The binder covered a largely β-stranded surface of the target, a C-CAP/cofactor C-like domain-containing protein from Bilateria, where nonpolar side chains lay among glutamines, lysines and acidic residues.

Target sequence: AGLKKVTDDMKTHKNPTLRQGPKPFKAAAPQTAPKPGKPAVQAPAAAAKKPPVFELQDKRWAIEYQEGNKNIEVADTNLKQTVYAFKCNNCVIKVKNKLNSITLDSCKKTAIVFDDVVSSLEFINCQSVQGQVMGKVPTISIDKTDGCLIYLSKDSLDTEIVTAKSSEMNVLVPKDDGDFTEFALPEQFKTTWDGSKFNTVQTDIA

Starting minibinder, 79 residues: GYMTDADKREFRRILRETRPDPTEFAVLFLIFYMRAFDNFDKANAGVSRGERRRRKRAFAREQMRNYRAFQRELDRLNQ

Backbone model:
């Protein structure tokens, strides 16, 4: 199968204000002090920003180091292929066809829209990410992620959602009239000793 | 609201010009959601974790109202 780049098929042709954030032209961006009043030791040129990647590597669609790209489209997938997004910032990824699984790893302010996956959608080490399934996904895994919003479809209400070490997680469940109802997922627990064992209760839901 | 009037006008213009299918509509909405969320983050920098969660629920309801309005507008365009 040939390598496919999604940008040629993007549908944003009349949305000129969508930010195609800067490409990895930030080569040698300095390691500046990150905060006011915090004169950090200046690191040598920040671990040089790697160029953006969007290509099929065997059975894995690698989408890496993308910056501000709202027009990433993965198409012509098959059920043995996967999508792996790594260190994408301010991006939107659309997957048009069925595939095995999707992973977002170390992504920020990035959204994924897809139809069906055989196995799973996984968020690992992400911040402010979103996922919208238009069809079916058996499992959604949210790990080491702060800020995750999941839009389920009517065909994915039986999805299992597994969370670990994560916060600010919300799931939008479709209603019959096309609206969504928002549910917060548990993220805070209290554990107390009762004299013979530890007991844990959820504390972050009103 | 957190989605600006300018962004709403742009969204509607794109609906008229492209008549997106359901998946394209989802992508389009998520792009504008992200802009609105940036506005939410800036406006609510420094608030307590509990207050931020409360305001985030209101933000989400606002965006769902916008979603529904845009969907209805697209449905009208396709009639």
């Amino acid at each position: 199968a040939g390598l496919k780049k999604v940008t040629d098929d993007m549908k944003t042709h009349k949305n000129p204000t969508l930010r195609q954030g800067p490409k990895p032209f930030k080569a040698a961006a300095p390691q500046t002090a990150p905060k006011p009043g915090k004169p950090a030791v200046q690191a040598p040129a920040a671990a040089a920003k790697k160029p953006p990647v969007f290509e099929l590597q065997d059975k894995r669609w690698a989408i890496e180091y993308q910056e501000g790209n709202k027009n990433i489209e993965v198409a012509d997938t098959n059920l043995k292929q996967t999508v792996y997004a790594f260190k994408c910032n301010n991006c939107v990824i659309k997957v048009k066809n069925k595939l095995n699984s999707i992973t977002l790893d170390s992504c920020k302010k990035t959204a994924i829209v897809f139809d069906d996956v055989v196995s799973s959608l996984e968020f690992i080490n992400c911040q402010s990410v979103q996922g919208q399934v238009m069809g079916k996904v058996p499992t959604i895994s949210i790990d080491k992620t702060d800020g995750c919003l999941i839009y389920l479809s009517k065909d994915s209400l039986d999805t299992e959602i597994v969370t670990a070490k994560s916060s600010e997680m919300n799931v939008l469940v479709p209603k019959d009239d096309g609206d969504f109802t928002e549910f917060a997922l548990p993220e805070q627990f209290k554990t107390t000793w009762d004299g013979s064992k530890f007991n844990t209760v959820q504390t972050d839901i009103a | 609201g957190y989605m600006t009037d300018a962004d709403k006008r742009e969204f509607r213009r794109i609906l008229r010009e492209t008549r997106p299918d359901p998946t394209e509509f989802a992508v389009l909405f998520l792009i504008f959601y992200m802009r609105a969320f940036d506005n939410f983050d800036k406006a609510n920098a420094g608030v307590s974790r509990g207050e931020r969660r409360r305001r985030k629920r209101a933000f989400a309801r606002e965006q769902m109202r916008n979603y529904r309005a845009f969907q209805r507008e697209l449905d009208r365009l396709n009639q």

The binder's second helix lay across target residues V92, K94, A111, V113 and M134. Its third helix reached target L172 and F180 and formed salt bridges with target E168, D179, E187 and D204. All structures and binding outcomes were computational predictions, and none was measured. In this ranked series of variants, each substitution was made on the working design, the best so far, and compared with it.

## Design 1: position 30

L to I at position 30 made the binder far more likely to bind, by the model, and gave the new working design. This second-helix residue kept its packing against target A111 and Y151 but left Q130. The pose shifted, and binder K56 and R57 gained contacts with target E168 and E182, respectively. A side chain branched close to the backbone may have seated both helices better.

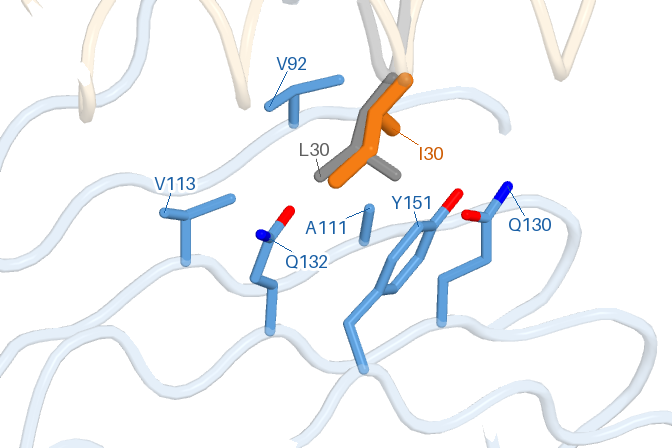
L (gray) to I (orange) at position 30, with target residues including A111, Q130 and Y151 in blue. Each close-up shows one of several predicted models, with close polar atoms joined by dashes; only those that persist from model to model count as bonds in the text.

## Design 2: position 26

The calculation strongly disfavored A to V at position 26. Alanine had rested on target M134, while valine also reached V113 and Q132. Binder R57 lost its salt bridge to target E182, suggesting that extra bulk on the second helix disturbed the wider fit.

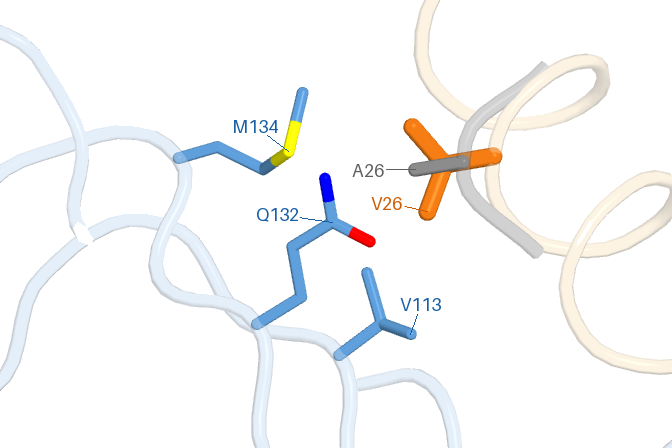
A to V at position 26, beside target V113, Q132 and M134.

## Design 3: position 26

With A to T at position 26, modelled binding became far less likely. Threonine met target Q132 instead of M134, and binder R57 lost its bridge to target E182. Since polar and nonpolar replacements of similar shape both fared badly, size or branching was the probable problem.

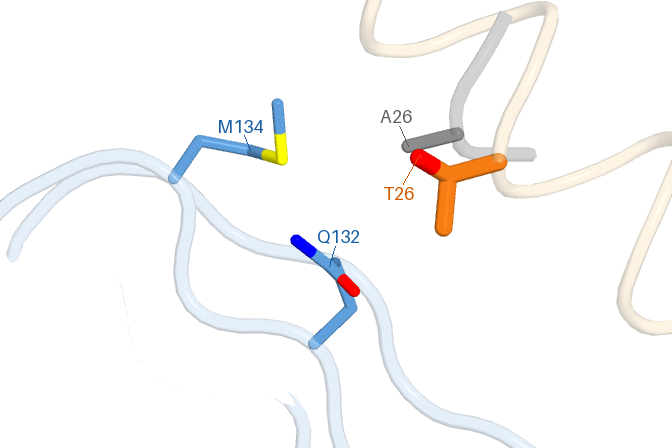
A to T at position 26, near target Q132 and M134.

## Design 4: position 68

R to F at position 68 was disfavored by the calculation. The third-helix arginine had packed against target D179 and paired with its charge. Phenylalanine lay against target G178 instead, and a large nonpolar ring may have suited this acidic stretch poorly.

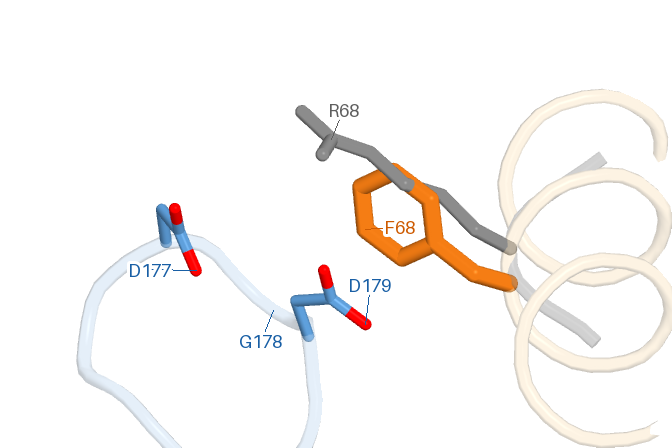
R to F at position 68, with target D177, G178 and D179.

## Design 5: position 31

By the model, I to Q at position 31 left the binder much less likely to bind. Packing against target K70 gave way to a hydrogen bond with its backbone. The pose shifted and some third-helix contacts were lost, so the polar bond apparently could not replace the nonpolar fit.

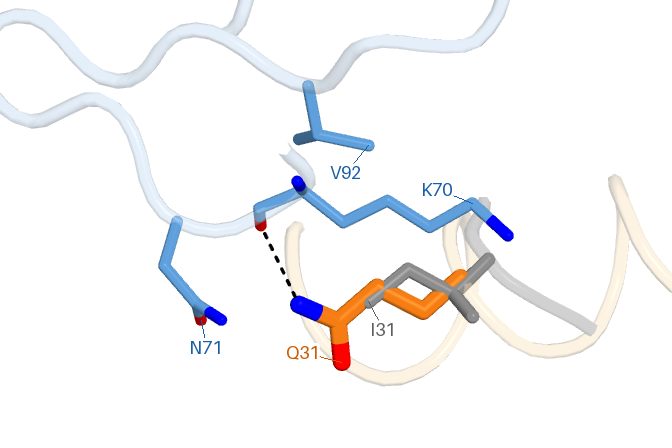
I to Q at position 31, near target K70, N71 and V92.

## Design 6: position 53

R to G at position 53 was heavily disfavored in the calculation. Arginine had formed salt bridges with target E187 and D204 and a hydrogen bond to the L185 backbone. Glycine held no lasting contact, and its flexibility may also have loosened the third helix.

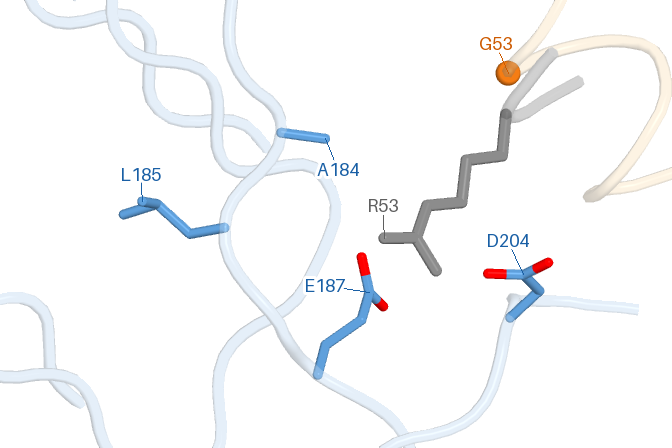
R to G at position 53, with target L185, E187 and D204.

## Design 7: position 56

After K to S at position 56, the model rated the binder far less likely to bind. Lysine had engaged target E168 through packing, a salt bridge and a backbone hydrogen bond. The short, neutral serine hydrogen-bonded to target N170 instead, apparently a poor exchange for the charge pair.

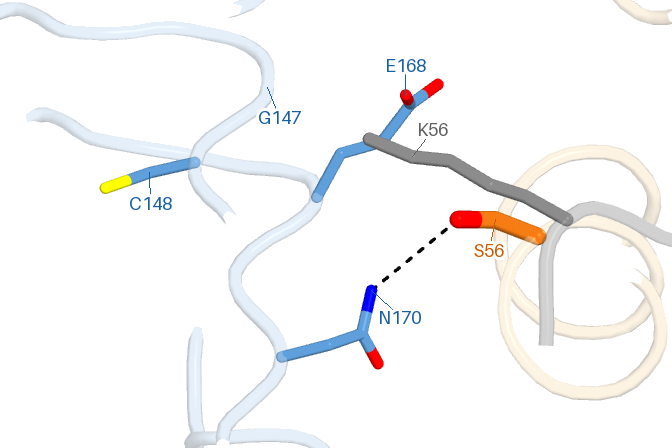
K to S at position 56, beside target E168 and N170.

## Design 8: position 30

I to V at position 30 left predicted binding about as likely, and isoleucine stayed. Both side chains packed against target A111 and Y151, consistent with their shared branching mattering more than isoleucine's extra carbon.

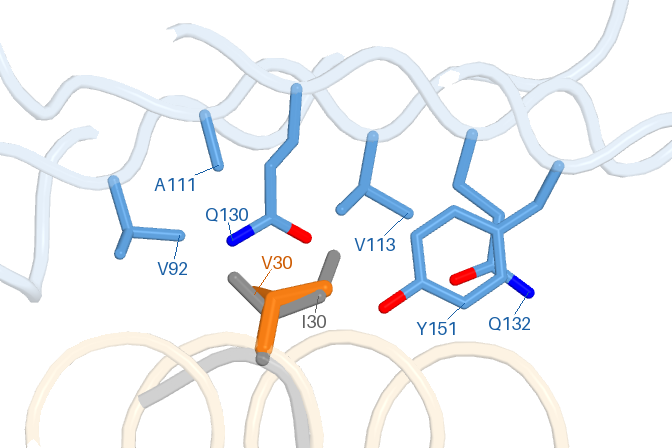
I to V at position 30, among target residues including A111 and Y151.

## Design 9: position 34

For M to H at position 34, the calculation was strongly unfavorable. Methionine had stretched from the second helix across target K70, N90 and V92, whereas histidine only hydrogen-bonded to K70. The rigid, polar ring probably could not follow the surface as the flexible chain had.

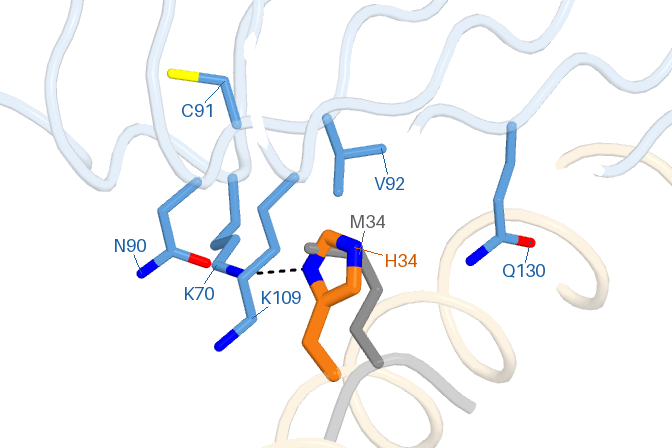
M to H at position 34, with target K70, N90 and V92.

## Design 10: position 67

Y to R at position 67 was favored by the calculation and entered the working design. Arginine kept tyrosine's contact with target F180, added packing against Y151 and hydrogen-bonded to Q132. Its reach may have helped, as may a new salt bridge between binder D41 and target K109, although some contacts elsewhere were lost.

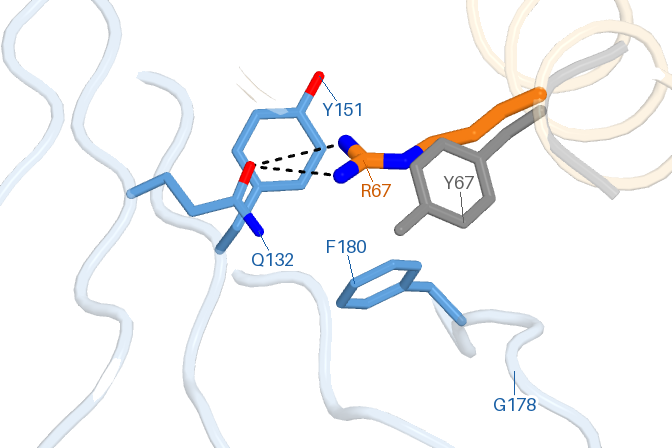
Y to R at position 67, near target Q132, Y151 and F180.

## Design 11: position 68

R to A at position 68 was neither favored nor disfavored by the calculation, and was not kept. Alanine only grazed target D179, so the salt bridge seemed dispensable. Phenylalanine's earlier penalty thus probably reflected its ring more than the missing charge.

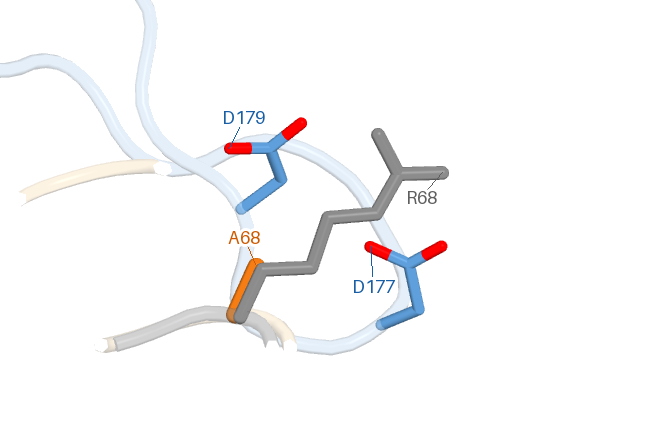
R to A at position 68, beside target D177 and D179.

## Design 12: position 33

After Y to L at position 33, the binder was about as likely to bind, by the model. Tyrosine had packed against target Q130 and L149, which leucine merely brushed. Binder F37 moved onto target L149, perhaps compensating. Tyrosine was retained.

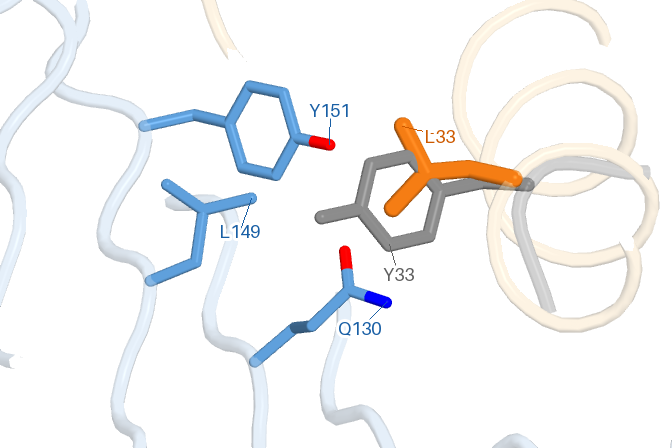
Y to L at position 33, with target Q130, L149 and Y151.

## Design 13: position 23

T to I at position 23 made little difference in the calculation, so threonine remained. Isoleucine kept the contact with target K94 and added V113 and M134 as the pose shifted. The contacts did not explain why broader packing brought no gain.

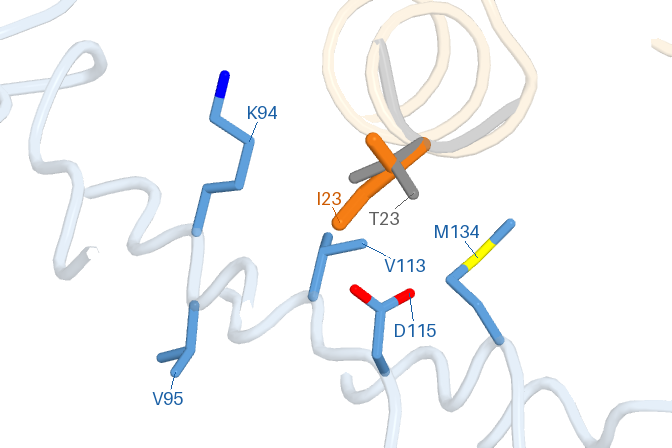
T to I at position 23, with the old binder laid onto the new pose, near target K94, V113 and M134.

## Design 14: position 27

V to M at position 27 made binding less likely in the model. Methionine added target V92 to valine's contacts with K94 and V113, but binder R67 lost its hold on target Q132 and Y151. The longer side chain may have unsettled the neighboring third helix.

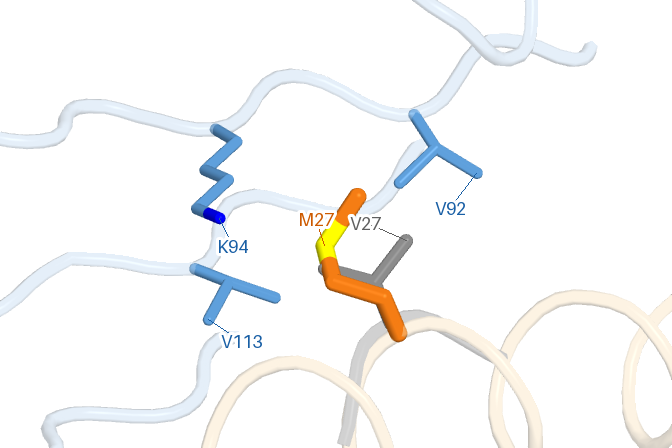
V to M at position 27, beside target V92, K94 and V113.

## Design 15: position 53

With R to F at position 53, the design was disfavored by the calculation. In the working design, arginine lay against target E168 and I205 and bridged to E187. Phenylalanine kept only the E168 packing, in a shifted pose. As with glycine, losing a positive charge among acidic residues was a plausible cause.

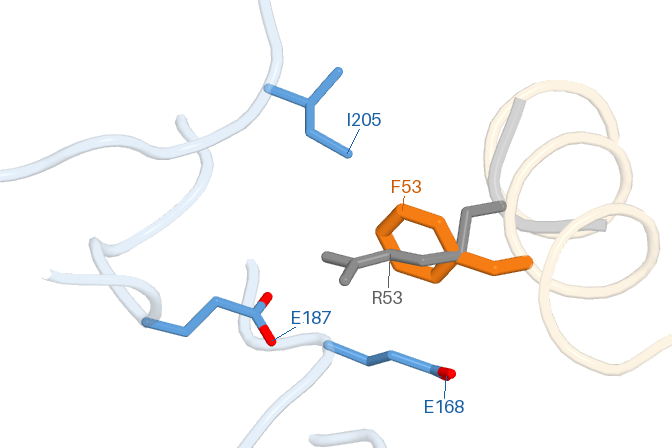
R to F at position 53, with target E168, E187 and I205.

## Design 16: position 41

With D to S at position 41, modelled binding was about equally likely, and aspartate stayed. Serine gave up the salt bridge to target K109 and found no stable partner, suggesting that this second-helix charge pair contributed little.

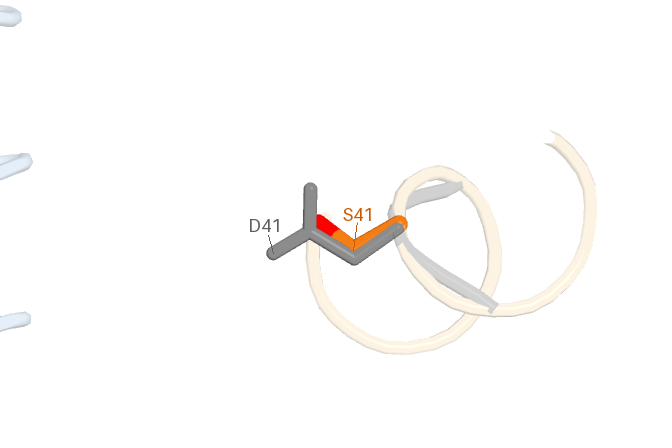
D to S at position 41, with the old binder laid onto the new pose and no target residue close enough to draw.

## Design 17: position 60

A to I at position 60 made the binder more likely to bind, by the model, and joined the working design. Alanine had scarcely reached target E182, while isoleucine packed against L149, N170 and E182, probably filling space under the third helix. Binder I30 also regained contact with target Y151.

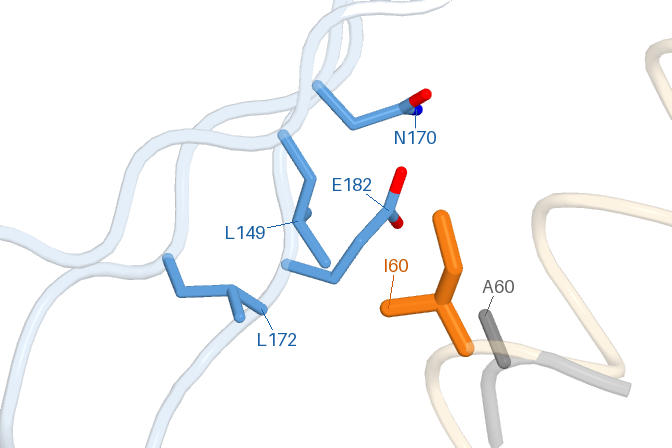
A to I at position 60, among target L149, N170, L172 and E182.

## Design 18: position 67

R to N at position 67 came out about even in the calculation, and arginine was kept. Asparagine lost the hydrogen bond to target Q132 and only skimmed F180. Arginine's contacts therefore seemed unnecessary, at least with binder I60 present, and its earlier gain may partly have come from removing tyrosine.

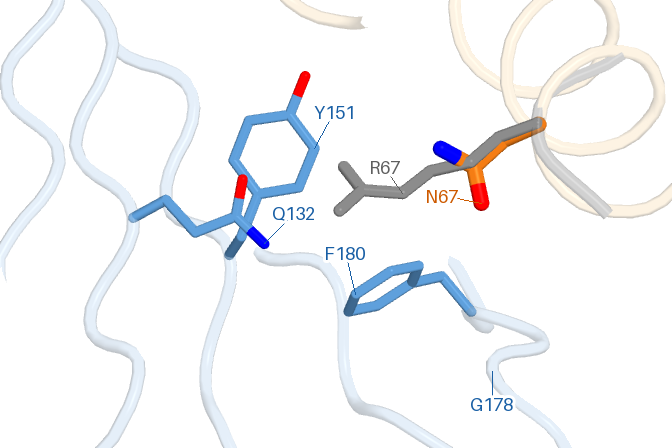
R to N at position 67, near target Q132, Y151 and F180.

## The resulting binder

Design 17 was the best overall, carrying L to I at position 30, A to I at position 60 and Y to R at position 67. By the model, it was far more likely to bind than the start, and its interface was predicted with confidence.

Final sequence: GYMTDADKREFRRILRETRPDPTEFAVLFIIFYMRAFDNFDKANAGVSRGERRRRKRAFIREQMRNRRAFQRELDRLNQ

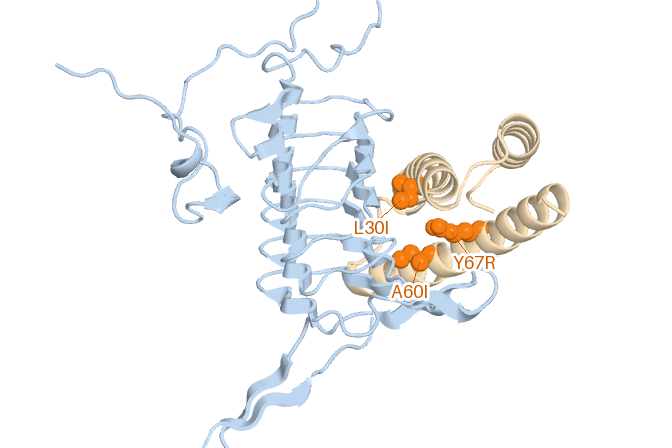
The final complex, with the target pale blue, the binder pale orange and side chains that differ from the start as orange spheres.

On the binder's second helix, the predictions favored a close nonpolar fit: small alanine at 26 against target M134, compact valine at 27, isoleucine or valine at 30 against target A111 and Y151, and isoleucine at 31 and methionine at 34 against target K70. They disfavored added bulk at 26 or 27 and the polar replacements tried at 31 and 34, even though those formed hydrogen bonds.

On the third helix, they favored long, positive side chains at 53 and 56, facing target E187, D204 and E168, and a larger nonpolar residue at 60. Arginine was preferred to tyrosine at 67, though asparagine later did as well. Binder positions 23, 33 and 41 tolerated the substitutions tried, and 68 tolerated alanine. The changes to avoid on the third helix, by prediction, were phenylalanine at 68 and loss of the positive side chain at 53 or 56.